Side-chain changes in a nanobody designed against HmuV

The target was the hemin import ATP-binding protein HmuV from Mycobacteriales: MGMRPDTTAAVQMRDVSVDRGDRRVLSEVSLRVEPGQLCAVLGPNGAGKSTLVGALSGTIALGAGSVELSGDDIAGLSPVQQARRRAVLPQEHVVGFSFTCREVVQMGRFPWNRTRRNSDDDAAVAAAMTECGVSEFSDRPFSTLSGGERARVALARVFAQETTVLVLDEPTAALDLQYQESVMELVRARVDAGAAALVIVHDLSLAASFADTTVMLDHGRVAAAGPPATTLTAQRVEQVYGVDVVAGVLDGQPVIVPRRRRN

The starting binder was a nanobody of 116 residues: QVQLVESGGGLVQPRGSLRLSCAASGFAFEIYVMSWYRQAPGKEREMVSTILGGGSKTNYSDSVKGRFTISRDNAKNTVYLHMNSLKPEDTAVYYCNAEDLPYAPWGQGTQVTVSS

The two are predicted to dock like this:
Amino acid sequence: MGMRPDTTAAVQMRDVSVDRGDRRVLSEVSLRVEPGQLCAVLGPNGAGKSTLVGALSGTIALGAGSVELSGDDIAGLSPVQQARRRAVLPQEHVVGFSFTCREVVQMGRFPWNRTRRNSDDDAAVAAAMTECGVSEFSDRPFSTLSGGERARVALARVFAQETTVLVLDEPTAALDLQYQESVMELVRARVDAGAAALVIVHDLSLAASFADTTVMLDHGRVAAAGPPATTLTAQRVEQVYGVDVVAGVLDGQPVIVPRRRRN
Amino acid sequence: QVQLVESGGGLVQPRGSLRLSCAASGFAFEIYVMSWYRQAPGKEREMVSTILGGGSKTNYSDSVKGRFTISRDNAKNTVYLHMNSLKPEDTAVYYCNAEDLPYAPWGQGTQVTVSS
């Protein structure tokens, strides 16, 4: 496994720049995510994380550089072809009228319409719902669920798409501790099974615990990239976030918290 | 680049009919829930109707149920809103939207005016 240096990356961004009007939002951003890796993307608000998700999703045009999914440049792929290679969990979930949870998860199958077999779609939906622990909600309207339950159903939709790449935009935002852990454990399990995930997170300790690699954005540039142990240092966090932090290990687990000087 | 272009609005008499269209491009239209929203002057934008990507399920707000019909043509990347029995309170700018599409802009909308 370690003797395959030319293995195709699941995600490859090369010198990606994006402008919004006359403002450069991303500047020469490069990153690589391998199959079986979870990459956490971090950075202050305004660092370009949302634009990075848009660039990977093909919804925001690149000013320069390229994005590849499993070796294919997205510029040469139709929107349906892109959807067959990566699934996106946006920050906000569907909040419309009362579609059932099964119907929400079934939307993950629509990229496969021209290639689908009916039994494969039903099986994929059922497997994703079981994996995310939401089978009991199948016939409930999605809008009646708690935020944590909605997050898991939305994740089941992403899983049902059966792509090699997952792009998750703040999947733990506005969730309590129980649901944050549940969502990250589900993503980790899918990655351990061979998927690649790029995950926008704000919690540094959560990223350090779950990620194989991190990319820290600052003012539209990669300020640091690599394993959490080398990128999520107190010095780097202070440099990028302007916050003094304590970085260490508590009971075998990485911890990164603001330093508070109350005696 | 994602675009959503609404059309088909106009001035109509009460109990009249209109058919709105929303042409979509730059995304895999068929995998997204499409919705119509409307915004009257001085009011917040409100959801009017939704349709699943496969077209098999539709929902309507109580204020339009029985009068409006949403449909989609995935081959043409277009969502429609057929509005019957229009009332003065249906006067608004109508927008389409793809639910959960990352960073999609709102279109300019199409004005519907029902004379009072």
């Amino acid at each position: 496994m370690g003797m395959r240096p030319d293995t195709t990356a699941a995600v490859q961004m090369r010198d990606v720049s994006v402008d919004r009007g006359d403002r450069r939002v991303l500047s020469e951003v490069s990153l690589r995510v391998e199959p079986g890796q979870l990459c956490a993307v971090l950075g202050p608000n305004g660092a370009g994380k949302s634009t990075l998700v848009g660039a990977l999703s093909g919804t925001i045009a690149l000013g320069a550089g390229s994005v590849e999914l499993s070796g294919d440049d997205i510029a040469g792929l139709s929107p349906v072809q892109q959807a067959r290679r990566r699934a996106v969990l946006p920050q906000e979930h569907v909040v419309g009228f009362s579609f059932t949870c099964r119907e929400v998860v079934q939307m993950g199958r629509f990229p496969w319409n021209r290639t689908r077999r009916n039994s494969d779609d039903d099986a994929a939906v059922a497997a994703a719902m079981t994996e995310c622990g939401v089978s009991e909600f199948s016939d409930r309207p999605f809008s009646t669920l708690s935020g944590g339950e909605r997050a898991r159903v939305a994740l089941a939709r992403v899983f049902a798409q059966e792509t090699t790449v997952l792009v998750l935009d703040e999947p733990t935002a506005a969730l309590d501790l129980q649901y944050q852990e549940s969502v990250m454990e589900l993503v980790r399990a899918r990655v351990d099974a061979g998927a690649a995930a790029l995950v926008i997170v704000h919690d540094l300790s959560l990223a350090a615990s779950f990620a194989d690699t991190t990319v820290m954005l600052d003012h539209g540039r990669v300020a640091a990239a690599g394993p959490p142990a080398t990128t999520l240092t107190a010095q780097r966090v202070e440099q990028v976030y302007g916050v003094d932090v304590v970085a260490g290990v508590l009971d075998g687990q990485p911890v990164i918290v603001p330093r508070r000087r109350r005696n | 680049q994602v675009q959503l272009v609404e059309s088909g609005g106009g001035l109509v008499q009460p109990r009249g009919s209109l058919r709105l269209s929303c042409a979509a491009s730059g995304f895999a239209f068929e995998i997204y829930v499409m919705s119509w929203y409307r915004q009257a002057p001085g009011k917040e934008r409100e959801m009017v109707s939704t349709i699943l990507g496969g077209g098999s399920k539709t929902n309507y707000s109580d204020s339009v149920k029985g009068r409006f019909t949403i449909s989609r043509d995935n081959a043409k990347n277009t969502v429609y809103l057929h509005m019957n029995s229009l009332k003065p309170e249906d006067t608004a700018v109508y927008y389409c939207n793809a639910e959960d599409l990352p960073y999609a802009p709102w279109g300019q909308g199409t004005q519907v005016t029902v004379s009072s």

Every structure and every verdict on binding here came from prediction, not measurement. Residues are numbered sequentially along each chain, without an antibody numbering scheme.

The starting nanobody reached the site with all three loops. CDR1 lay against helical parts of the target around P79, V80, M107, F110 and P111. CDR2 covered target F99 and formed a salt bridge from its K57 to target E103, while the adjoining framework met target G96 and F97. CDR3 stretched from target P90 and H93 across to T59 and the helix bearing S50 and G54. Each mutant was built on, and compared with, the best design up to that point, which I call the template.

The first change, F27M in CDR1, made predicted binding no different. The phenylalanine only grazed target P79, and so did the methionine. With so little contact there was apparently little to lose by trading a ring for a flexible chain. The starting design remained the template.

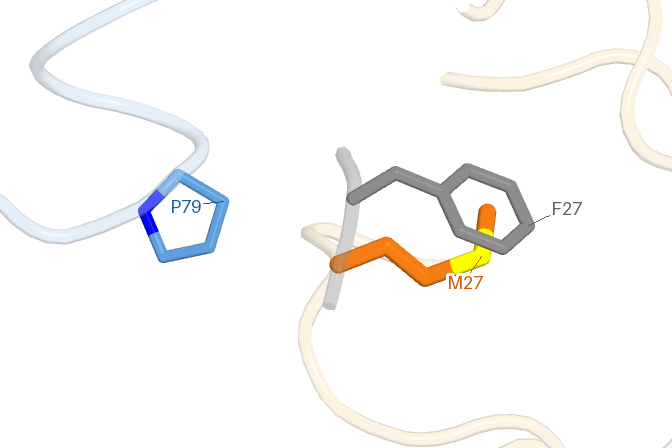
F27M beside target P79, with the old side chain in gray, the new one in orange and the target in blue. These views use one predicted model apiece and draw its polar contacts as dashes; the text goes by what most predictions agree on, which may be fewer bonds.

The predicted effect of I31W on binding, judged against the template, was a reduction. This CDR1 isoleucine rested on target F110 and P111, and tryptophan kept both while also reaching A83. The contacts alone did not explain the loss, though a broad, rigid indole may have been awkward to seat there. I31 stayed.

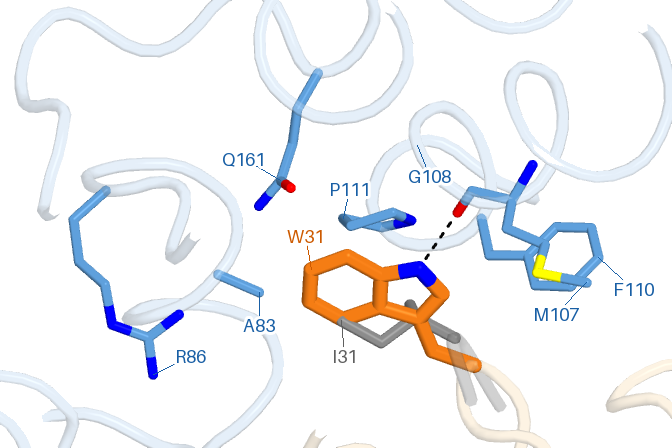
I31W among target residues including A83, F110, P111 and Q161.

Against the template, V33D likely lost on predicted binding, and by a wide margin. The CDR1 valine had been tucked against target F99 and M107. The mutant could not be placed on the target with confidence, so there were no new contacts to read. My inference is that a carboxylate paid heavily for leaving water to sit against two nonpolar side chains. The change was dropped.

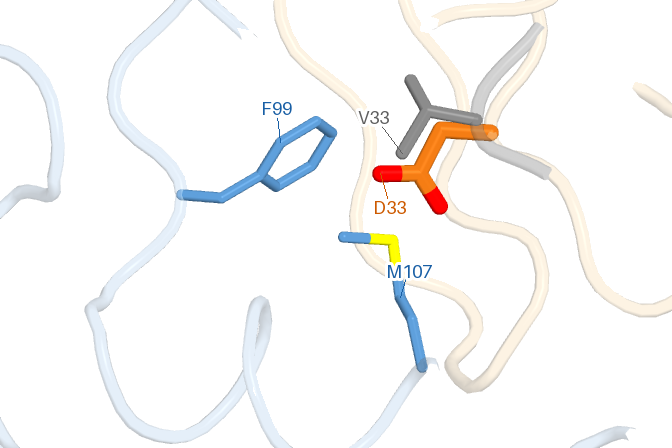
V33D laid onto the template's pose, with target F99 and M107.

With L101H in place, the target was predicted to be engaged worse than by the template. The CDR3 leucine had merely brushed target T59. Histidine pressed against it, and binder Y103 came to touch it too, but the backbone hydrogen bond from binder P102 to T59 disappeared. The loop may have shifted, giving up a well-placed bond for less useful packing. Leucine was retained.

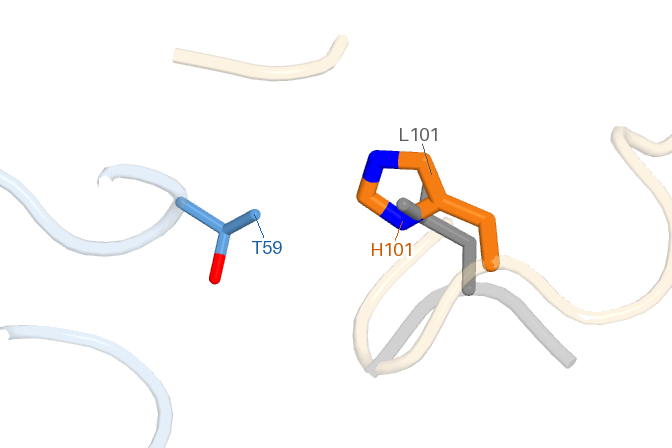
L101H next to target T59.

The G26L mutant's affinity for the target was estimated to be far lower than that of the template. This CDR1 glycine made only glancing contact with target G58 and P79, and with leucine there the complex had no reliable arrangement. Such slight contacts could hardly account for the result. Glycine allows backbone angles and tight spaces that other residues do not, so the loop's shape may have depended on it. G26 was kept.

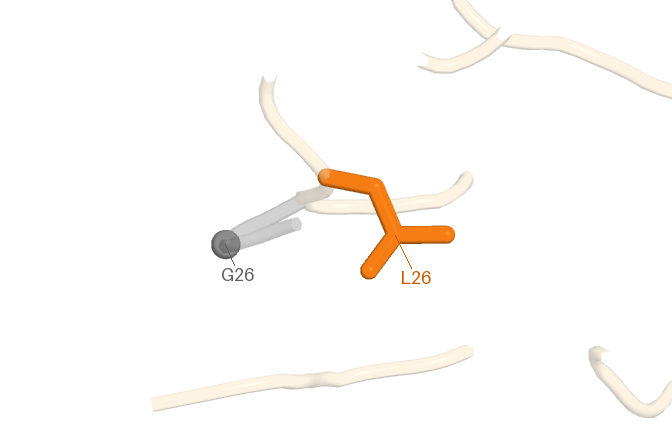
G26L laid onto the template's pose, with no target residue near enough to be drawn.

F27V made no appreciable difference to modelled binding. Valine skimmed target P79 just as phenylalanine had. Aromatic, flexible and short branched side chains had now behaved alike, suggesting that the target asked little of this CDR1 position. The template was unchanged.

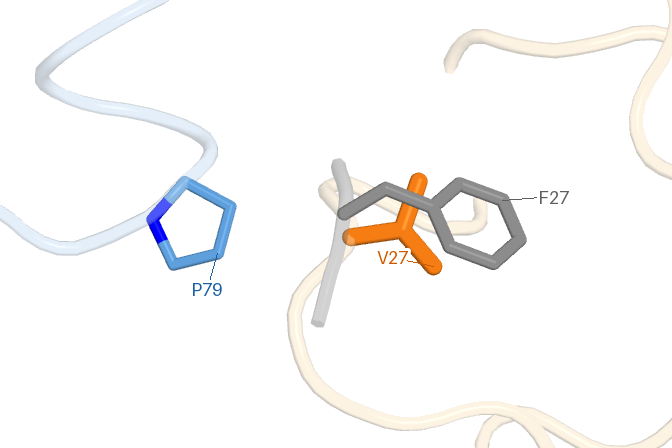
F27V beside target P79.

The computed effect of I31M on binding was an improvement over the template. Methionine kept the contact with target P111, left F110 and reached Q161, while neighbouring binder E30 gained a hydrogen bond to target N113. Isoleucine branches close to the backbone, whereas methionine is slender and bends readily, so it probably found a fit that neither isoleucine nor tryptophan could. This mutant became the template.

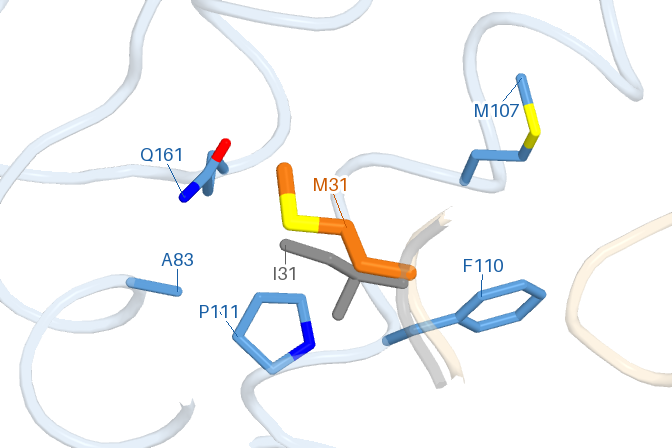
I31M with target A83, M107, F110, P111 and Q161.

Against that new template, M31F likely lost on predicted binding. The ring lay on target F110 and P111 and gave up Q161. Hydrogen bonds from binder E30 to target N113 and from binder Y103 to target S50 went too. In exchange, E30 formed a salt bridge with target R114, and binder E99 and D100 settled against target V94 and R157, respectively. So many shifts made a single cause hard to assign, but both aromatics tried at position 31 had fared poorly, consistent with a preference for a pliable chain. M31 stayed.

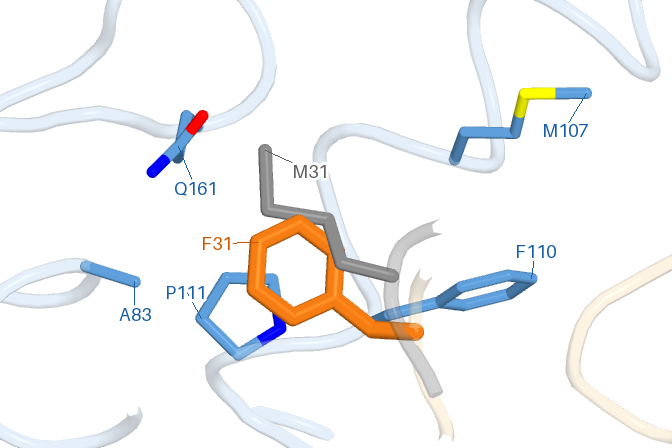
M31F with target A83, M107, F110, P111 and Q161.

With L52A in CDR2, the nanobody was expected to engage the target less well than the template did. Leucine spanned target F99, E103 and M107, whereas alanine reached only F99. Nearby, binder N59 lost its hydrogen bond to target S98 and came against F97. Cutting the side chain back to a methyl group presumably left part of this largely nonpolar patch uncovered, and the change was not kept.

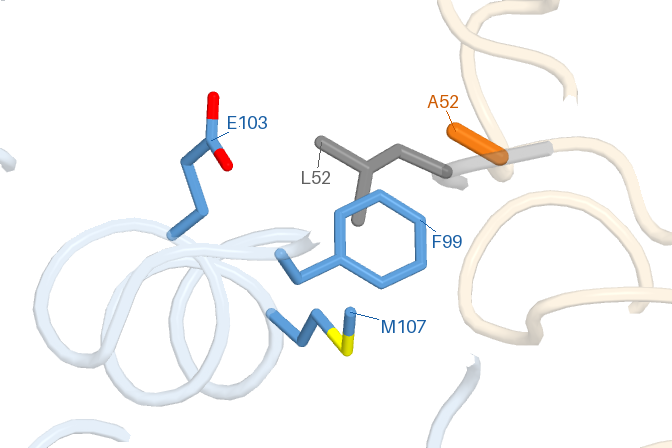
L52A facing target F99, E103 and M107.

The E99I mutant's affinity was estimated to be close to that of the template. The CDR3 glutamate had scarcely reached target V94, while isoleucine sat properly against it, and the salt bridge from binder E30 to target R114 appeared again. Pairing two aliphatic side chains was reasonable chemistry, and the contacts did not show why it brought no gain. E99 remained.

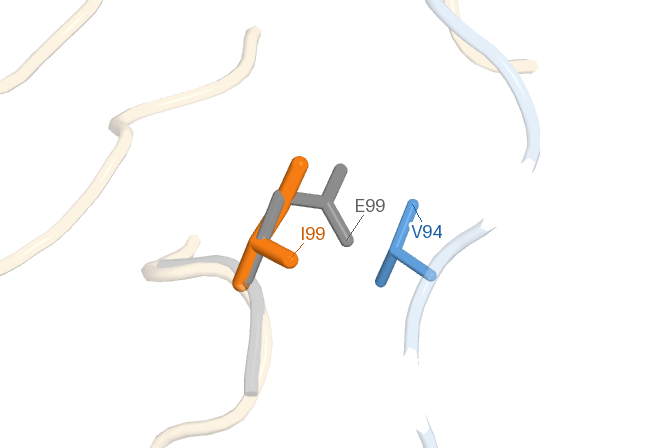
E99I next to target V94.

L52M left predicted binding about where it was. Methionine covered target F99, E103 and M107, just as leucine had, while binder E30 paired with target R114 and binder E99 closed on target V94. Set beside the alanine result, this suggested that position 52 needed enough nonpolar length to span the patch, with the exact shape mattering less. The template kept leucine.

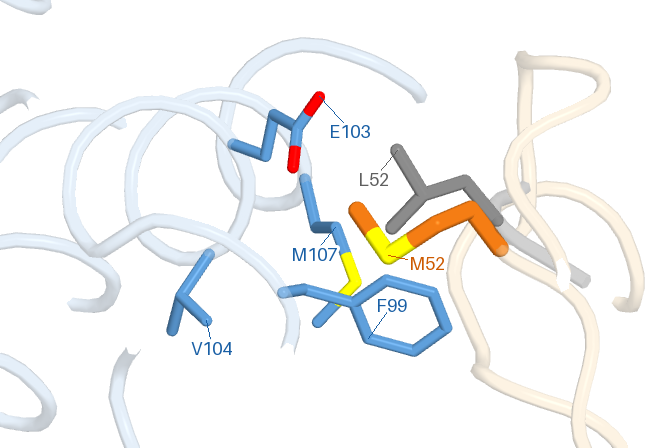
L52M facing target F99, E103, V104 and M107.

Judged against the template, the modelled effect of Y103W on binding was neutral. This CDR3 tyrosine lay along target S50, V53, G54 and I60, with hydrogen bonds to D169 and to both the side chain and backbone of S50. Tryptophan retained only the backbone bond and traded target V53 for R20 and T51. The contacts of binder E30 with target R114 and binder E99 with target V94 also turned up. The larger ring surface may have offset the lost polar bonds. Y103 stayed.

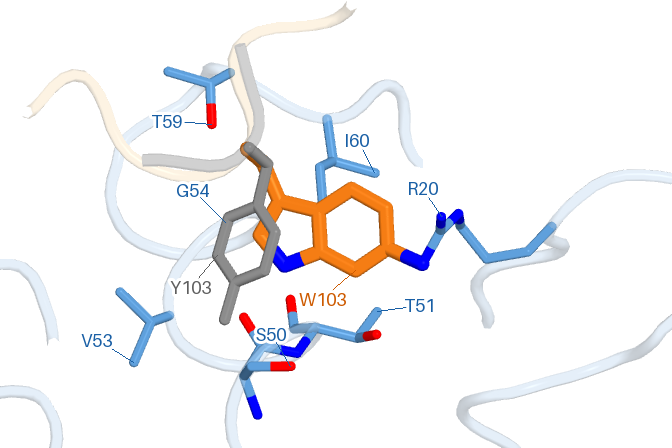
Y103W among target residues including R20, S50, T51, V53, G54 and I60.

Against the template, A28F likely won on predicted binding. The CDR1 alanine had touched only target P79 and V80. Phenylalanine held those and extended to A83, F110 and P111, linking two nonpolar patches with a ring well suited to proline and aromatic surfaces. Binder E30 gained the salt bridge to target R114, and binder Y103 lost a hydrogen bond to target S50. Since that salt bridge had also appeared in mutants that tied or lost, the added packing seemed the better explanation. The template now carried A28F+I31M.

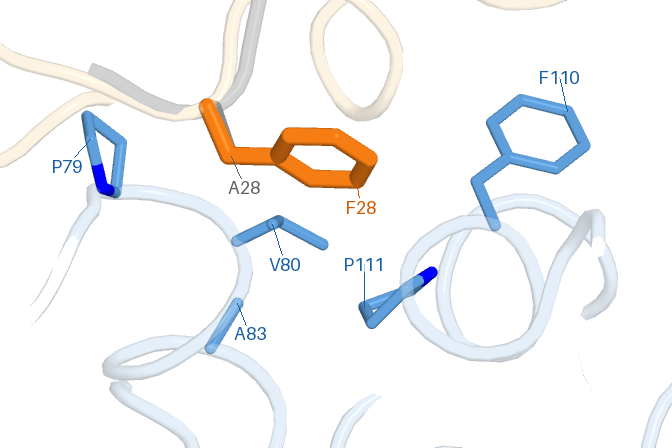
A28F with target P79, V80, A83, F110 and P111.

With L101T in place, the target was predicted to be engaged about as well as by the template. Threonine, like leucine, hardly touched target T59, and the backbone hydrogen bond from binder P102 survived. A polar group was evidently tolerable here, so the earlier trouble with histidine may have come from its ring disturbing the loop. The change was not carried forward.

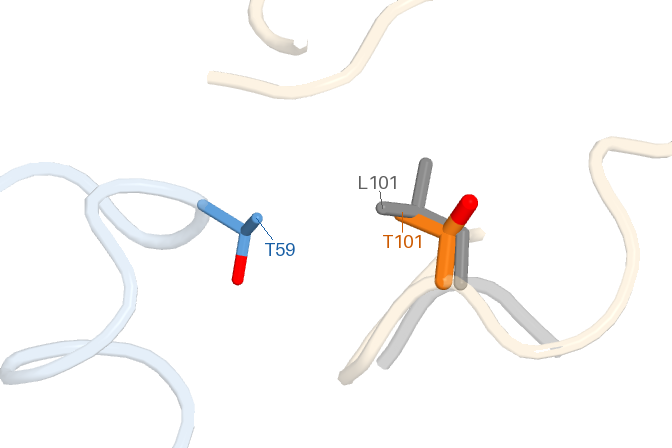
L101T next to target T59.

The D100R mutant's estimated affinity was lower than the template's. The CDR3 aspartate sat against target P90 and H93 and made a hydrogen bond to the backbone of V94. Arginine kept only P90, and binder M31 also lost touch with target Q161. A long hydrogen-bond donor was probably a poor substitute for a short acceptor. Its positive charge may also have been unwelcome near target R157, the aspartate's salt-bridge partner in the starting design. D100 was retained.

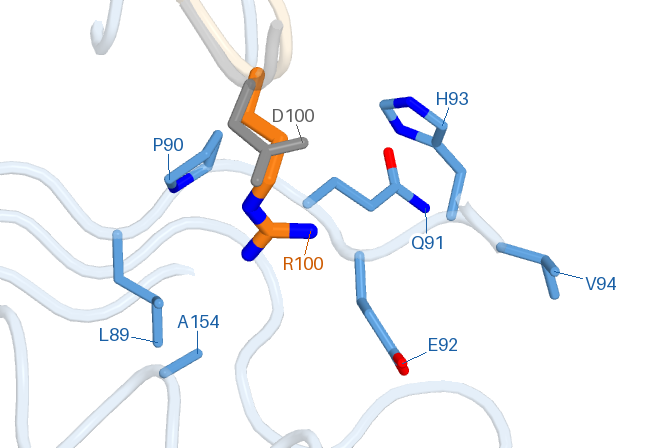
D100R beside target A154 and the stretch from L89 to V94.

E30D made computed binding essentially no different. The shorter CDR1 side chain lost both the hydrogen bond to target N113 and the salt bridge to R114, and only brushed F110. Binder M31 meanwhile exchanged target Q161 for F110. The glutamate's polar links therefore seemed to be worth little, perhaps because water competed for them, and the Q161 contact looked dispensable too. The template stood.

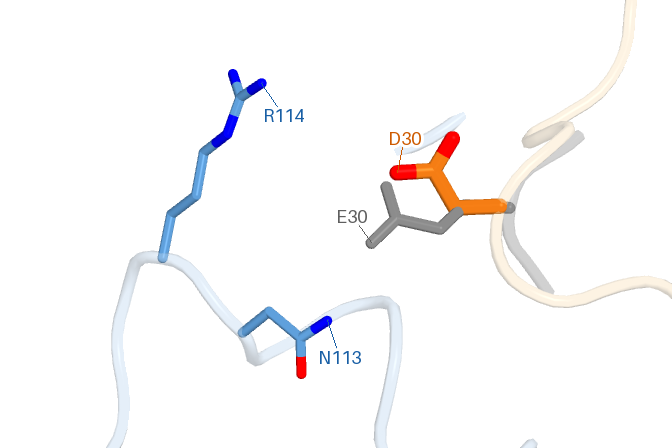
E30D with target N113 and R114.

The best design overall was A28F+I31M, which had a confidently modelled interface and was predicted to bind far better than the starting nanobody: QVQLVESGGGLVQPRGSLRLSCAASGFFFEMYVMSWYRQAPGKEREMVSTILGGGSKTNYSDSVKGRFTISRDNAKNTVYLHMNSLKPEDTAVYYCNAEDLPYAPWGQGTQVTVSS

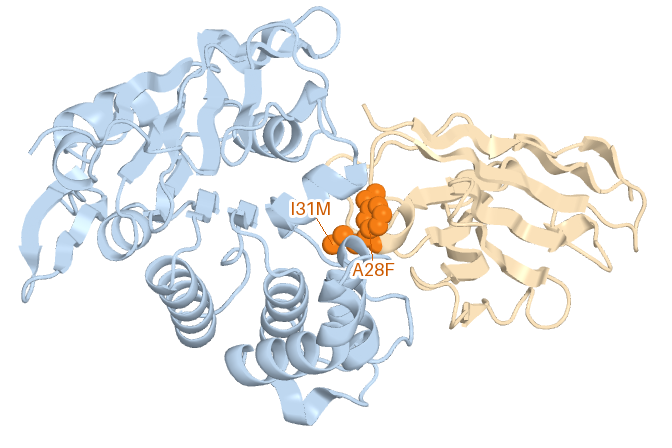
The final complex, with the target in pale blue, the binder in pale orange and the side chains changed by A28F+I31M as orange spheres.

Taken together, the predictions favored well-fitted nonpolar packing on two parts of this target. On the surface formed by target P79, V80, A83, F110 and P111, they preferred an aromatic ring at binder position 28 with a flexible methionine at 31. Over target F99 and M107, they favored keeping the nonpolar valine at binder position 33 and a chain with the reach of leucine or methionine at 52. In CDR3 they favored a short acid at 100 facing the backbone of target V94, an intact backbone hydrogen bond from binder P102 to target T59, and either tyrosine or tryptophan at 103 along the target's S50 helix. Binder positions 27, 30 and 99 accepted the changes tried without benefit. The binder changes to avoid, by these predictions, were aromatics at 31, truncation at 52, arginine at 100, histidine at 101 and, above all, a negative charge at 33 or a bulky replacement for G26.